Side-chain swaps in a nanobody against an EfeO-type cupredoxin-like protein

Target, an EfeO-type cupredoxin-like domain-containing protein from an unclassified Azospirillum: MLRFASGVLAVLAAGTVQAGETVVSIANYRYDRQTVVVKAGDTVEWRNDEKRTSHDITFMEGGAASERLMPGDAFRRTFAAPGRYPYVCEAHKERPEMKGEVVVEP

Starting nanobody, numbered sequentially along the chain: DVQLVESGGGVVQPGGSLRLSCVASGYTSSIDNAGWYRQAPGKEREKVAHIFGDGDLDYADSAKGRFTISRDESKNTVYLQMNSLRPEDTAAYYCRANFDDTRKWYWGQGTLVTVSS

In silico complex, binder last:
């Protein structure tokens, strides 16, 4: 199942695509930024830009997890509450670069 | 155009085995990433297994320990070896794959597996 943000791949690596959305690219066994700061109500999209492997986003505190993302798939989550939301790629959790955090400001 | 063709389905008794094949036809490059999905009547299609271009594997919980995904690059073919089959494995099984020269995903048309006594 393929999911892409409504914006086309004109999105830059800075992770800002559309009002209230931030894109995190996953490639080379790393999230392209390990800390993402957003406002309450914003959506983060993780896009698996790997050509030859899968990744996931498994949040440590809430039981929320993406499916295993195939090359080209994406996972989206909207964050309503301020706070810190650490996550890992469960498939590759031994890799230090496969960890991240969303920080949601009011 | 690229086509994925599944074969190897059939009727088996509980405890039996089947090997499904998925072959790419046409002027395709090599299969890079591939998976098997299944759909029982009245249910949603669900993941069974994936094999990725770098060799990484992913199995649904229902498949672990009984099913093995593999490929033979010389035949541009992906397999699903299904052992210890149960009636709840009855479904249409679908191959899904992309290729090393394109990012486009294709689905096969499916092969039916029936497990009954």
């Amino acid at each position: 199942m393929l999911r892409f943000a409504s914006g086309v791949l004109a999105v830059l690596a800075a992770g800002t695509v559309q009002a209230g959305e931030t894109v995190v690219s996953i490639a080379n066994y790393r999230y392209d930024r390990q800390t993402v700061v957003v406002k309450a109500g914003d959506t983060v999209e993780w896009r698996n830009d790997e050509k030859r492997t899968s990744h996931d986003i498994t949040f440590m505190e809430g039981g929320a997890a993406s499916e295993r993302l195939m090359p080209g798939d994406a996972f989206r989550r909207t964050f309503a509450a301020p706070g810190r939301y650490p996550y890992v790629c469960e498939a590759h959790k031994e890799r230090p670069e496969m960890k991240g955090e969303v920080v949601v400001e009011p | 155009d690229v086509q994925l063709v599944e074969s190897g389905g059939g009727v088996v008794q509980p405890g039996g085995s089947l090997r499904l094949s998925c072959v790419a036809s046409g002027y395709t490059s090599s299969i890079d990433n591939a998976g098997w999905y299944r759909q029982a009547p009245g249910k949603e299609r669900e993941k069974v297994a994936h094999i990725f271009g770098d060799g990484d594997l992913d199995y649904a919980d229902s498949a672990k320990g009984r099913f093995t995904i593999s490929r033979d690059e010389s035949k541009n073919t992906v397999y699903l070896q299904m052992n210890s089959l149960r009636p709840e494995d009855t479904a249409a099984y679908y191959c899904r794959a992309n290729f090393d020269d394109t990012r486009k995903w294709y689905w096969g048309q499916g092969t039916l597996v029936t497990v009954s006594s």

All structures and effects here were computed, not measured, with each verdict coming from a comparison of predicted interfaces.

1. The first mutant was p.Asp56Gly/p.Leu57Phe/p.Asp58Lys, in CDR2. Both aspartates had formed salt bridges with target Arg68, Asp56 also hydrogen-bonded to target Thr53 and His92, and the Leu57 backbone bonded to Arg68. The combination was computed to be highly unfavorable, and the starting design remained the reference. No reliable binding mode emerged. Removing two acids and placing a lysine near an arginine may have been responsible, though no swap was tested alone.

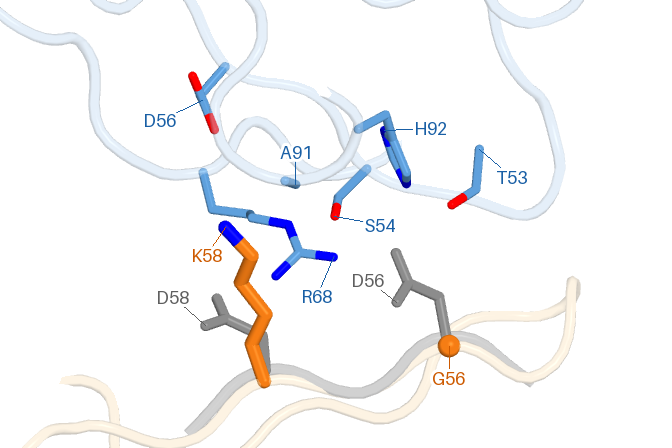
Swaps p.Asp56Gly/p.Asp58Lys near target Thr53, Arg68 and His92, with the mutant laid onto the earlier pose (old side chains gray, new ones orange, target residues blue). These views use one predicted model apiece and draw its polar contacts as dashes; the discussion ignores those that don't recur across predictions.

2. In p.Phe52Leu, the CDR2 ring being replaced had rested against target Thr53, Ser54, Met70 and Pro71. This mutant outperformed in silico and became the reference. Leucine kept those contacts and added target Arg52. Elsewhere, binder Arg96 gained a salt bridge to target Asp73, while binder Asp56 lost its bond to His92. A smaller, branched hydrophobic group probably fitted more easily between the two target loops.

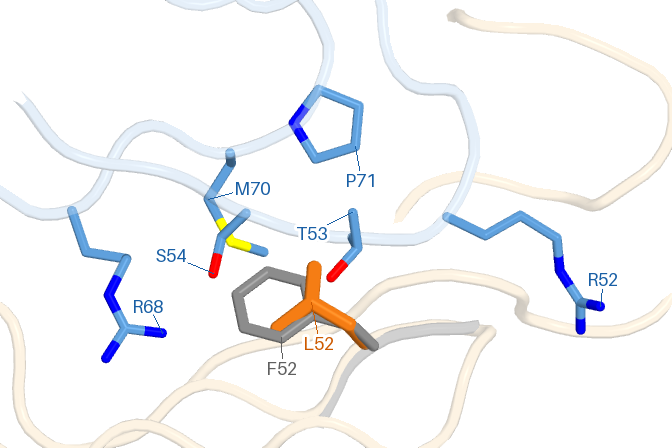
Swap p.Phe52Leu among target Arg52, Thr53, Ser54, Met70 and Pro71.

3. Next came p.Asp32Asn/p.Asp56Phe/p.Leu57Ile. Asp32 in CDR1 had been paired with target Arg52 and Asp56 with target Arg68, which Leu57 only grazed. The mutant underperformed badly in silico and was dropped. Its placement on the target was too uncertain to read contacts from. Both acids facing those arginines were neutralized and a bulky ring entered a polar site, any of which could have contributed.

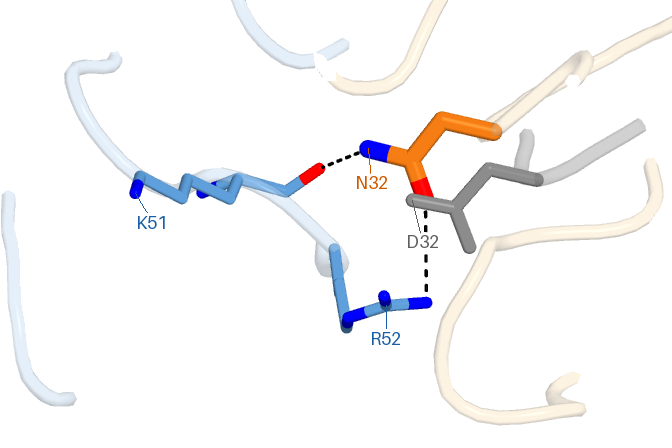
Swap p.Asp32Asn beside target Lys51 and Arg52.

4. The mutant p.Asp56Glu/p.Arg96Lys preserved both charges. Asp56 had bridged to target Arg68, and Arg96 in CDR3 to target Asp73. The pair was computed to be favorable and was carried forward. Glu56 kept the salt bridge and added hydrogen bonds to target Thr53, Ser54 and His92. Lys96 made no consistent contact, while binder Thr102 settled against target Lys51 and Pro71. Glutamate's extra reach was a plausible explanation, but the two swaps were not separated.

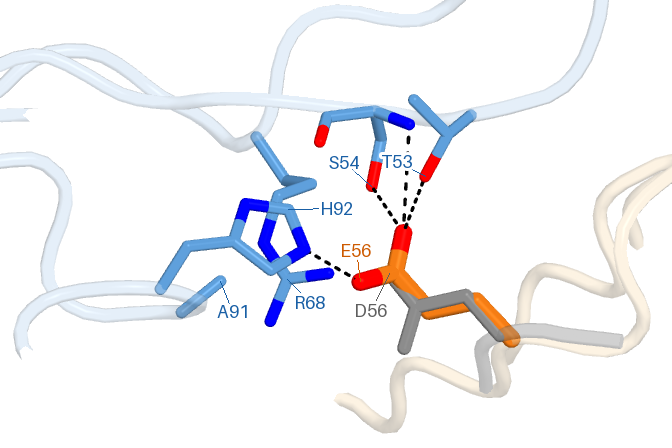
Swap p.Asp56Glu with target Thr53, Ser54, Arg68 and His92.

5. With p.Asn33Tyr, the position changed was a CDR1 asparagine that hydrogen-bonded to the backbone of target Lys51 and leaned on Pro71. The computed effect was strongly unfavorable, so Asn33 stayed. No credible complex was predicted. A backbone partner demands precise geometry, and tyrosine was probably too long and bulky to stand in for the short amide.

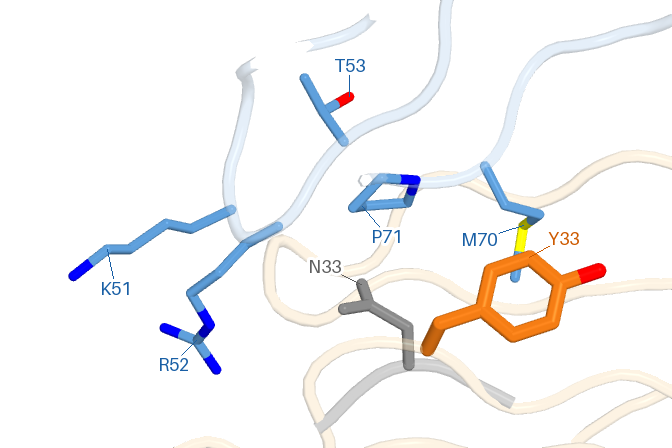
Swap p.Asn33Tyr near target Lys51 and Pro71, with the mutant overlaid on the earlier pose.

6. Three swaps arrived together in p.Asp58Tyr/p.Arg103Ile/p.Trp105Gln. Asp58 had been paired with target Arg68, and Arg103 had no lasting partner. Trp105 covered target Met70 and Pro71 and bonded to the Pro71 backbone. In silico the mutant outperformed the reference and replaced it.

Tyr58 lay against Arg68, and Ile103 nestled among target Asp49, Lys51, Pro71 and Gly72. Gln105 retained the backbone bond, touched Gly72 and hydrogen-bonded to Asp73. The binder's framework joined in, with Tyr37 bonding to Asp73 and Lys47 to target Glu67 and Arg68, although binder His50 and Leu52 loosened from Met70. The broader footprint probably helped, but no single swap could take the credit.

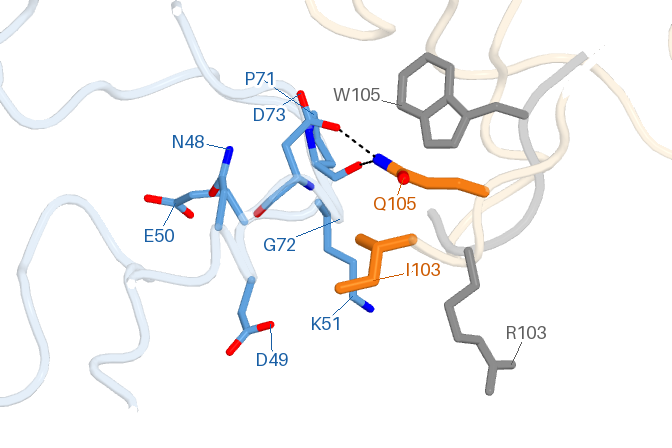
Swaps p.Trp105Gln/p.Arg103Ile by target Asp49, Lys51, Pro71, Gly72 and Asp73.

7. In p.His50Thr/p.Ile103His/p.Gln105Trp, His50 had only brushed target Ser54, Arg68 and Met70. Ile103 had occupied the patch around target Lys51 and Pro71, and Gln105 had bonded to Pro71 and Asp73. The set was computed to be very unfavorable and was discarded. Thr50 touched Met70, His103 traded Lys51 for the backbone of target Glu50, and Trp105 returned to Met70 and Pro71. Asp73 lost its bonds from both binder position 105 and Tyr37, which may have outweighed the new bonds made by binder Asp54.

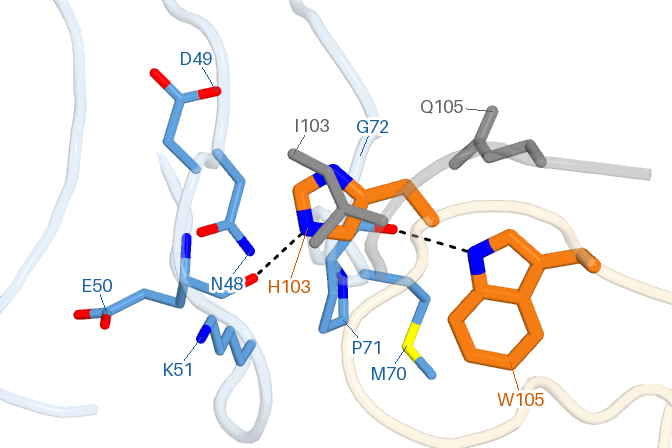
Swaps p.Ile103His/p.Gln105Trp near target Glu50, Lys51, Met70 and Pro71.

8. The single swap p.Tyr58Leu replaced the ring lying against target Arg68. It underperformed by a wide margin in silico, and Tyr58 was kept. Leucine touched both Arg68 and Met70, and binder Lys47 found new salt bridges, but binder Asn33 left Pro71 and Tyr37 lost Asp73. An aromatic face can interact with arginine's flat, charged end in a way leucine cannot, and it may have helped hold the nanobody's orientation.

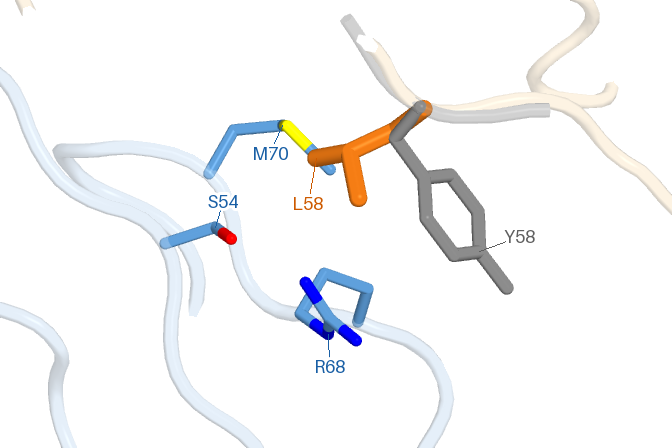
Swap p.Tyr58Leu beside target Ser54, Arg68 and Met70.

9. The reversion p.Leu52Phe altered a residue then in contact with target Arg52, Thr53, Ser54 and Pro71. It was computed to be severely unfavorable and was not adopted. The nanobody had no dependable placement. Since the starting design had accommodated phenylalanine, the remodelled interface may have left less room for it.

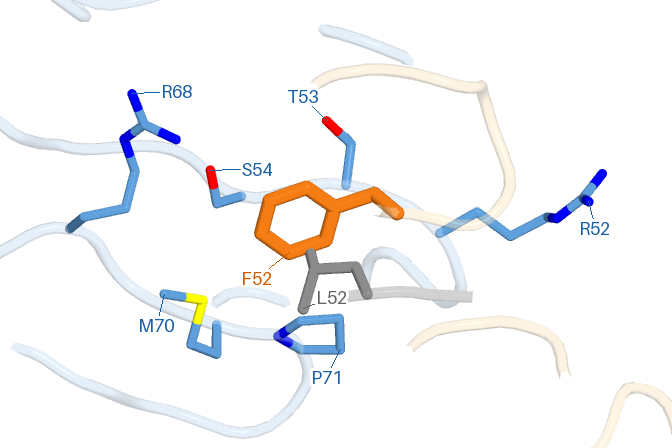
Swap p.Leu52Phe among target Arg52, Thr53, Ser54 and Pro71.

10. The same swap recurred in p.Leu52Phe/p.Asp54Leu/p.Ile103Pro. Leu52 sat by target residues 52 to 54 and Pro71, Asp54 rested on target Arg52, and Ile103 touched target Asp49, Lys51, Pro71 and Gly72. This mutant greatly underperformed in silico and was set aside. Its pose was unresolved. Phe52 alone had done the same, so little could be learned about the other two swaps.

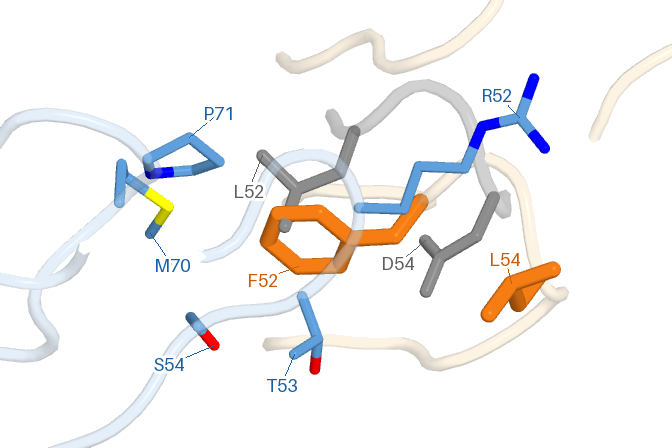
Swaps p.Leu52Phe/p.Asp54Leu near target Arg52, Thr53, Ser54 and Pro71.

11. Two starting residues returned in p.Glu56Asp/p.Gln105Trp. Glu56 had been engaging target Ser54 and Arg68, and Gln105 target Pro71, Gly72 and Asp73. The computed result was unfavorable, leaving the reference unchanged. Asp56 kept both partners, whereas Trp105 exchanged Gly72 and Asp73 for Met70. As in mutant 7, the Tyr37 bond to Asp73 also vanished. This pointed toward the tryptophan disturbing that polar network, without proving it.

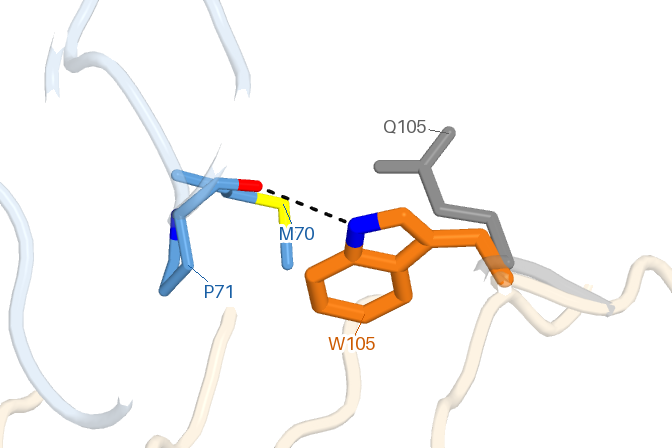
Swap p.Gln105Trp at target Met70 and Pro71, with the old binder laid onto the new pose.

12. Then came p.Glu56Ser/p.Lys96Leu/p.Ile103Asn. Glu56 had held target Ser54 and Arg68, and Ile103 the patch around target Pro71. In this reference, Lys96 lay against target Met70 and bridged to Asp73. The mutant underperformed in silico and was not kept. Ser56 had no regular partner, Leu96 retained only Met70, and Asn103 bonded to target Asp49 and touched Pro71 but left Lys51 and Gly72. Losing two salt bridges and some nonpolar contact probably cost more than was recovered when binder Lys47 paired with Asp73.

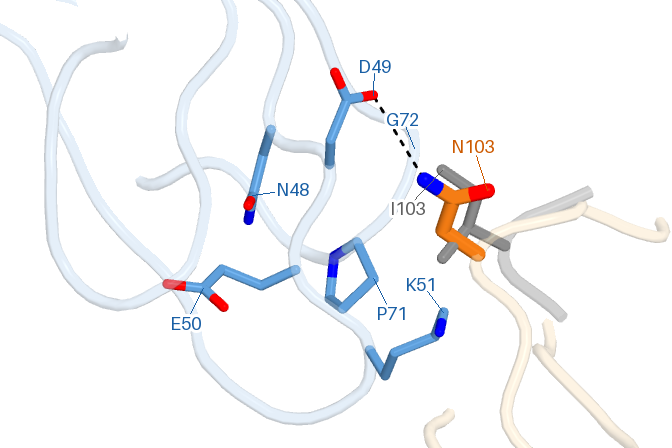
Swap p.Ile103Asn near target Asp49, Lys51, Pro71 and Gly72.

13. In p.Gly35Leu, a side chain was added where glycine had only just reached target Met70. The swap was computed to be highly unfavorable and was rejected. No trustworthy pose was obtained. Leucine may have taken space that Met70 needed, or crowded the nanobody's own residues.

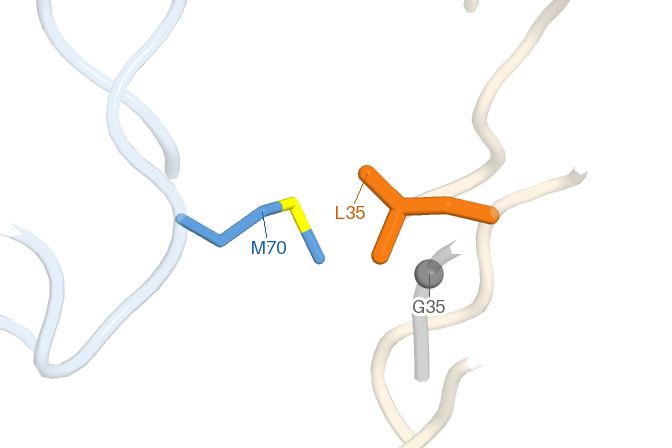
Swap p.Gly35Leu next to target Met70.

14. The mutant p.Asn33Gln/p.Tyr58Asp changed the amide that contacted target Lys51 and Pro71, along with the ring on target Arg68. In silico it underperformed heavily, and neither swap was retained. The predicted docking was unreliable. Glutamine may have overshot the Lys51 backbone, or the ring may have been missed, even though Asp58 had suited earlier designs.

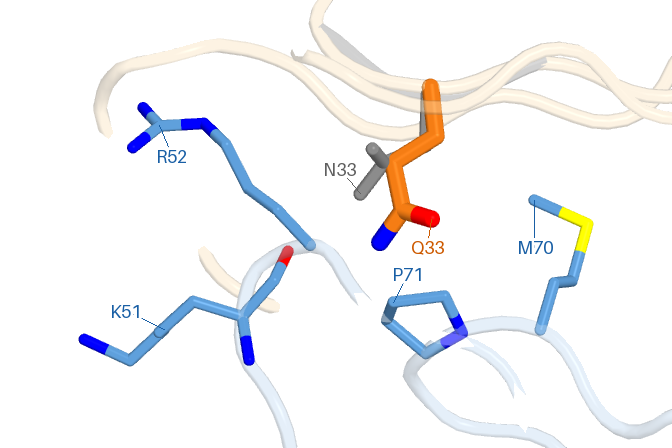
Swap p.Asn33Gln near target Lys51 and Pro71, with the mutant superimposed on the earlier pose.

15. With p.Asp32Ala, the residue exchanged had lain against target Arg52 and formed a salt bridge with it. The computed effect was roughly neutral, and the reference stayed. Alanine scarcely reached the arginine, while binder Asp54 gained hydrogen bonds to target Arg52 and Thr53. These may have compensated, and binder Asp101 offered Arg52 another acidic partner in the reference.

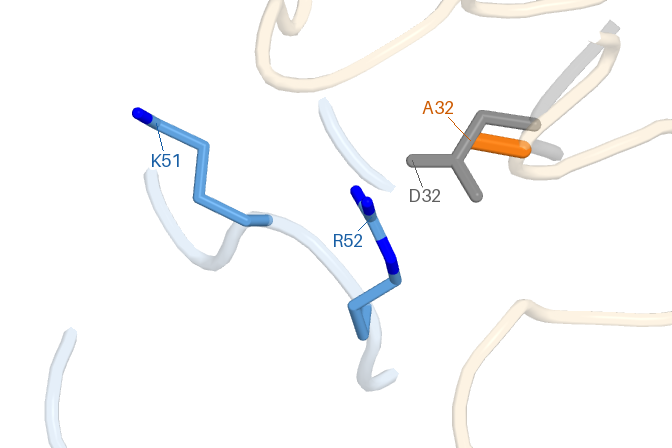
Swap p.Asp32Ala beside target Lys51 and Arg52.

16. Three contact residues changed in p.Leu52Pro/p.Asp101Ser/p.Gln105Asn. Leu52 had touched target residues 52 to 54 and Pro71. Asp101 had bridged to target Arg52 and bonded through its backbone to Lys51, and Gln105 had reached target Pro71, Gly72 and Asp73. The trio was computed to be strongly unfavorable and was abandoned. No convincing arrangement was found. Proline could have distorted CDR2, serine removed a charge and asparagine shortened the reach, but their effects could not be untangled.

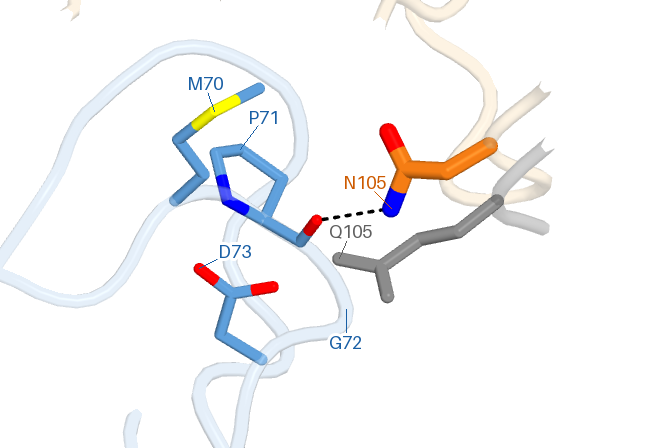
Swap p.Gln105Asn near target Pro71, Gly72 and Asp73.

17. In p.Gly53Trp, the original glycine had made only glancing contact with target Arg52. The mutant underperformed in silico, so glycine remained. Trp53 lay against Arg52 and bonded to its backbone, but binder Leu52 lost target Thr53 and Pro71, and Glu56 lost its salt bridge to Arg68. The large ring apparently won its contact by displacing the rest of CDR2.

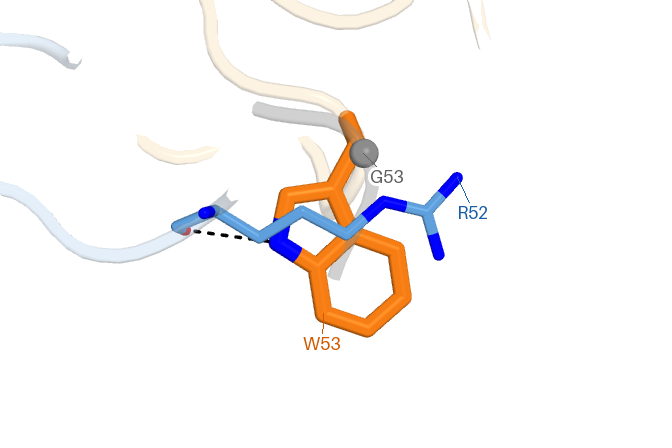
Swap p.Gly53Trp against target Arg52.

The best design was mutant 6, carrying p.Phe52Leu/p.Asp56Glu/p.Asp58Tyr/p.Arg96Lys/p.Arg103Ile/p.Trp105Gln. It far outperformed the starting nanobody in silico, although its interface was predicted with only moderate confidence.

Its sequence: DVQLVESGGGVVQPGGSLRLSCVASGYTSSIDNAGWYRQAPGKEREKVAHILGDGELYYADSAKGRFTISRDESKNTVYLQMNSLRPEDTAAYYCKANFDDTIKQYWGQGTLVTVSS

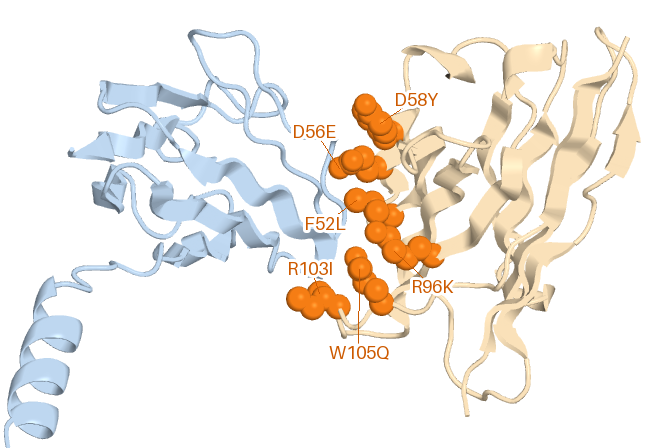
The final complex, with the target pale blue, the nanobody pale orange and side chains that differ from the start as orange spheres.

Overall, the predictions favored a binder that gripped two target stretches, Asp49 to Ser54 and Glu67 to Asp73. Around target Pro71, they favored medium-sized branched hydrophobics at binder positions 52 and 103, plus the short amide of Asn33 reaching the target's Lys51 backbone. Target Arg68 was best served by an acid at binder position 56 and a tyrosine at 58. Target Asp73 drew polar partners in binder Tyr37, Lys96 and Gln105, while target Arg52 paired with binder Asp101 and Asp32, the latter seemingly dispensable. Support was firmest for positions tested alone, and less certain for 56, 96, 103 and 105.

The predictions argued against bulk at binder positions 33, 35, 52 and 53, against leucine at 58, and against combinations that removed the acid at 56 or restored tryptophan at 105. A new local contact tended not to pay when established ones were lost elsewhere.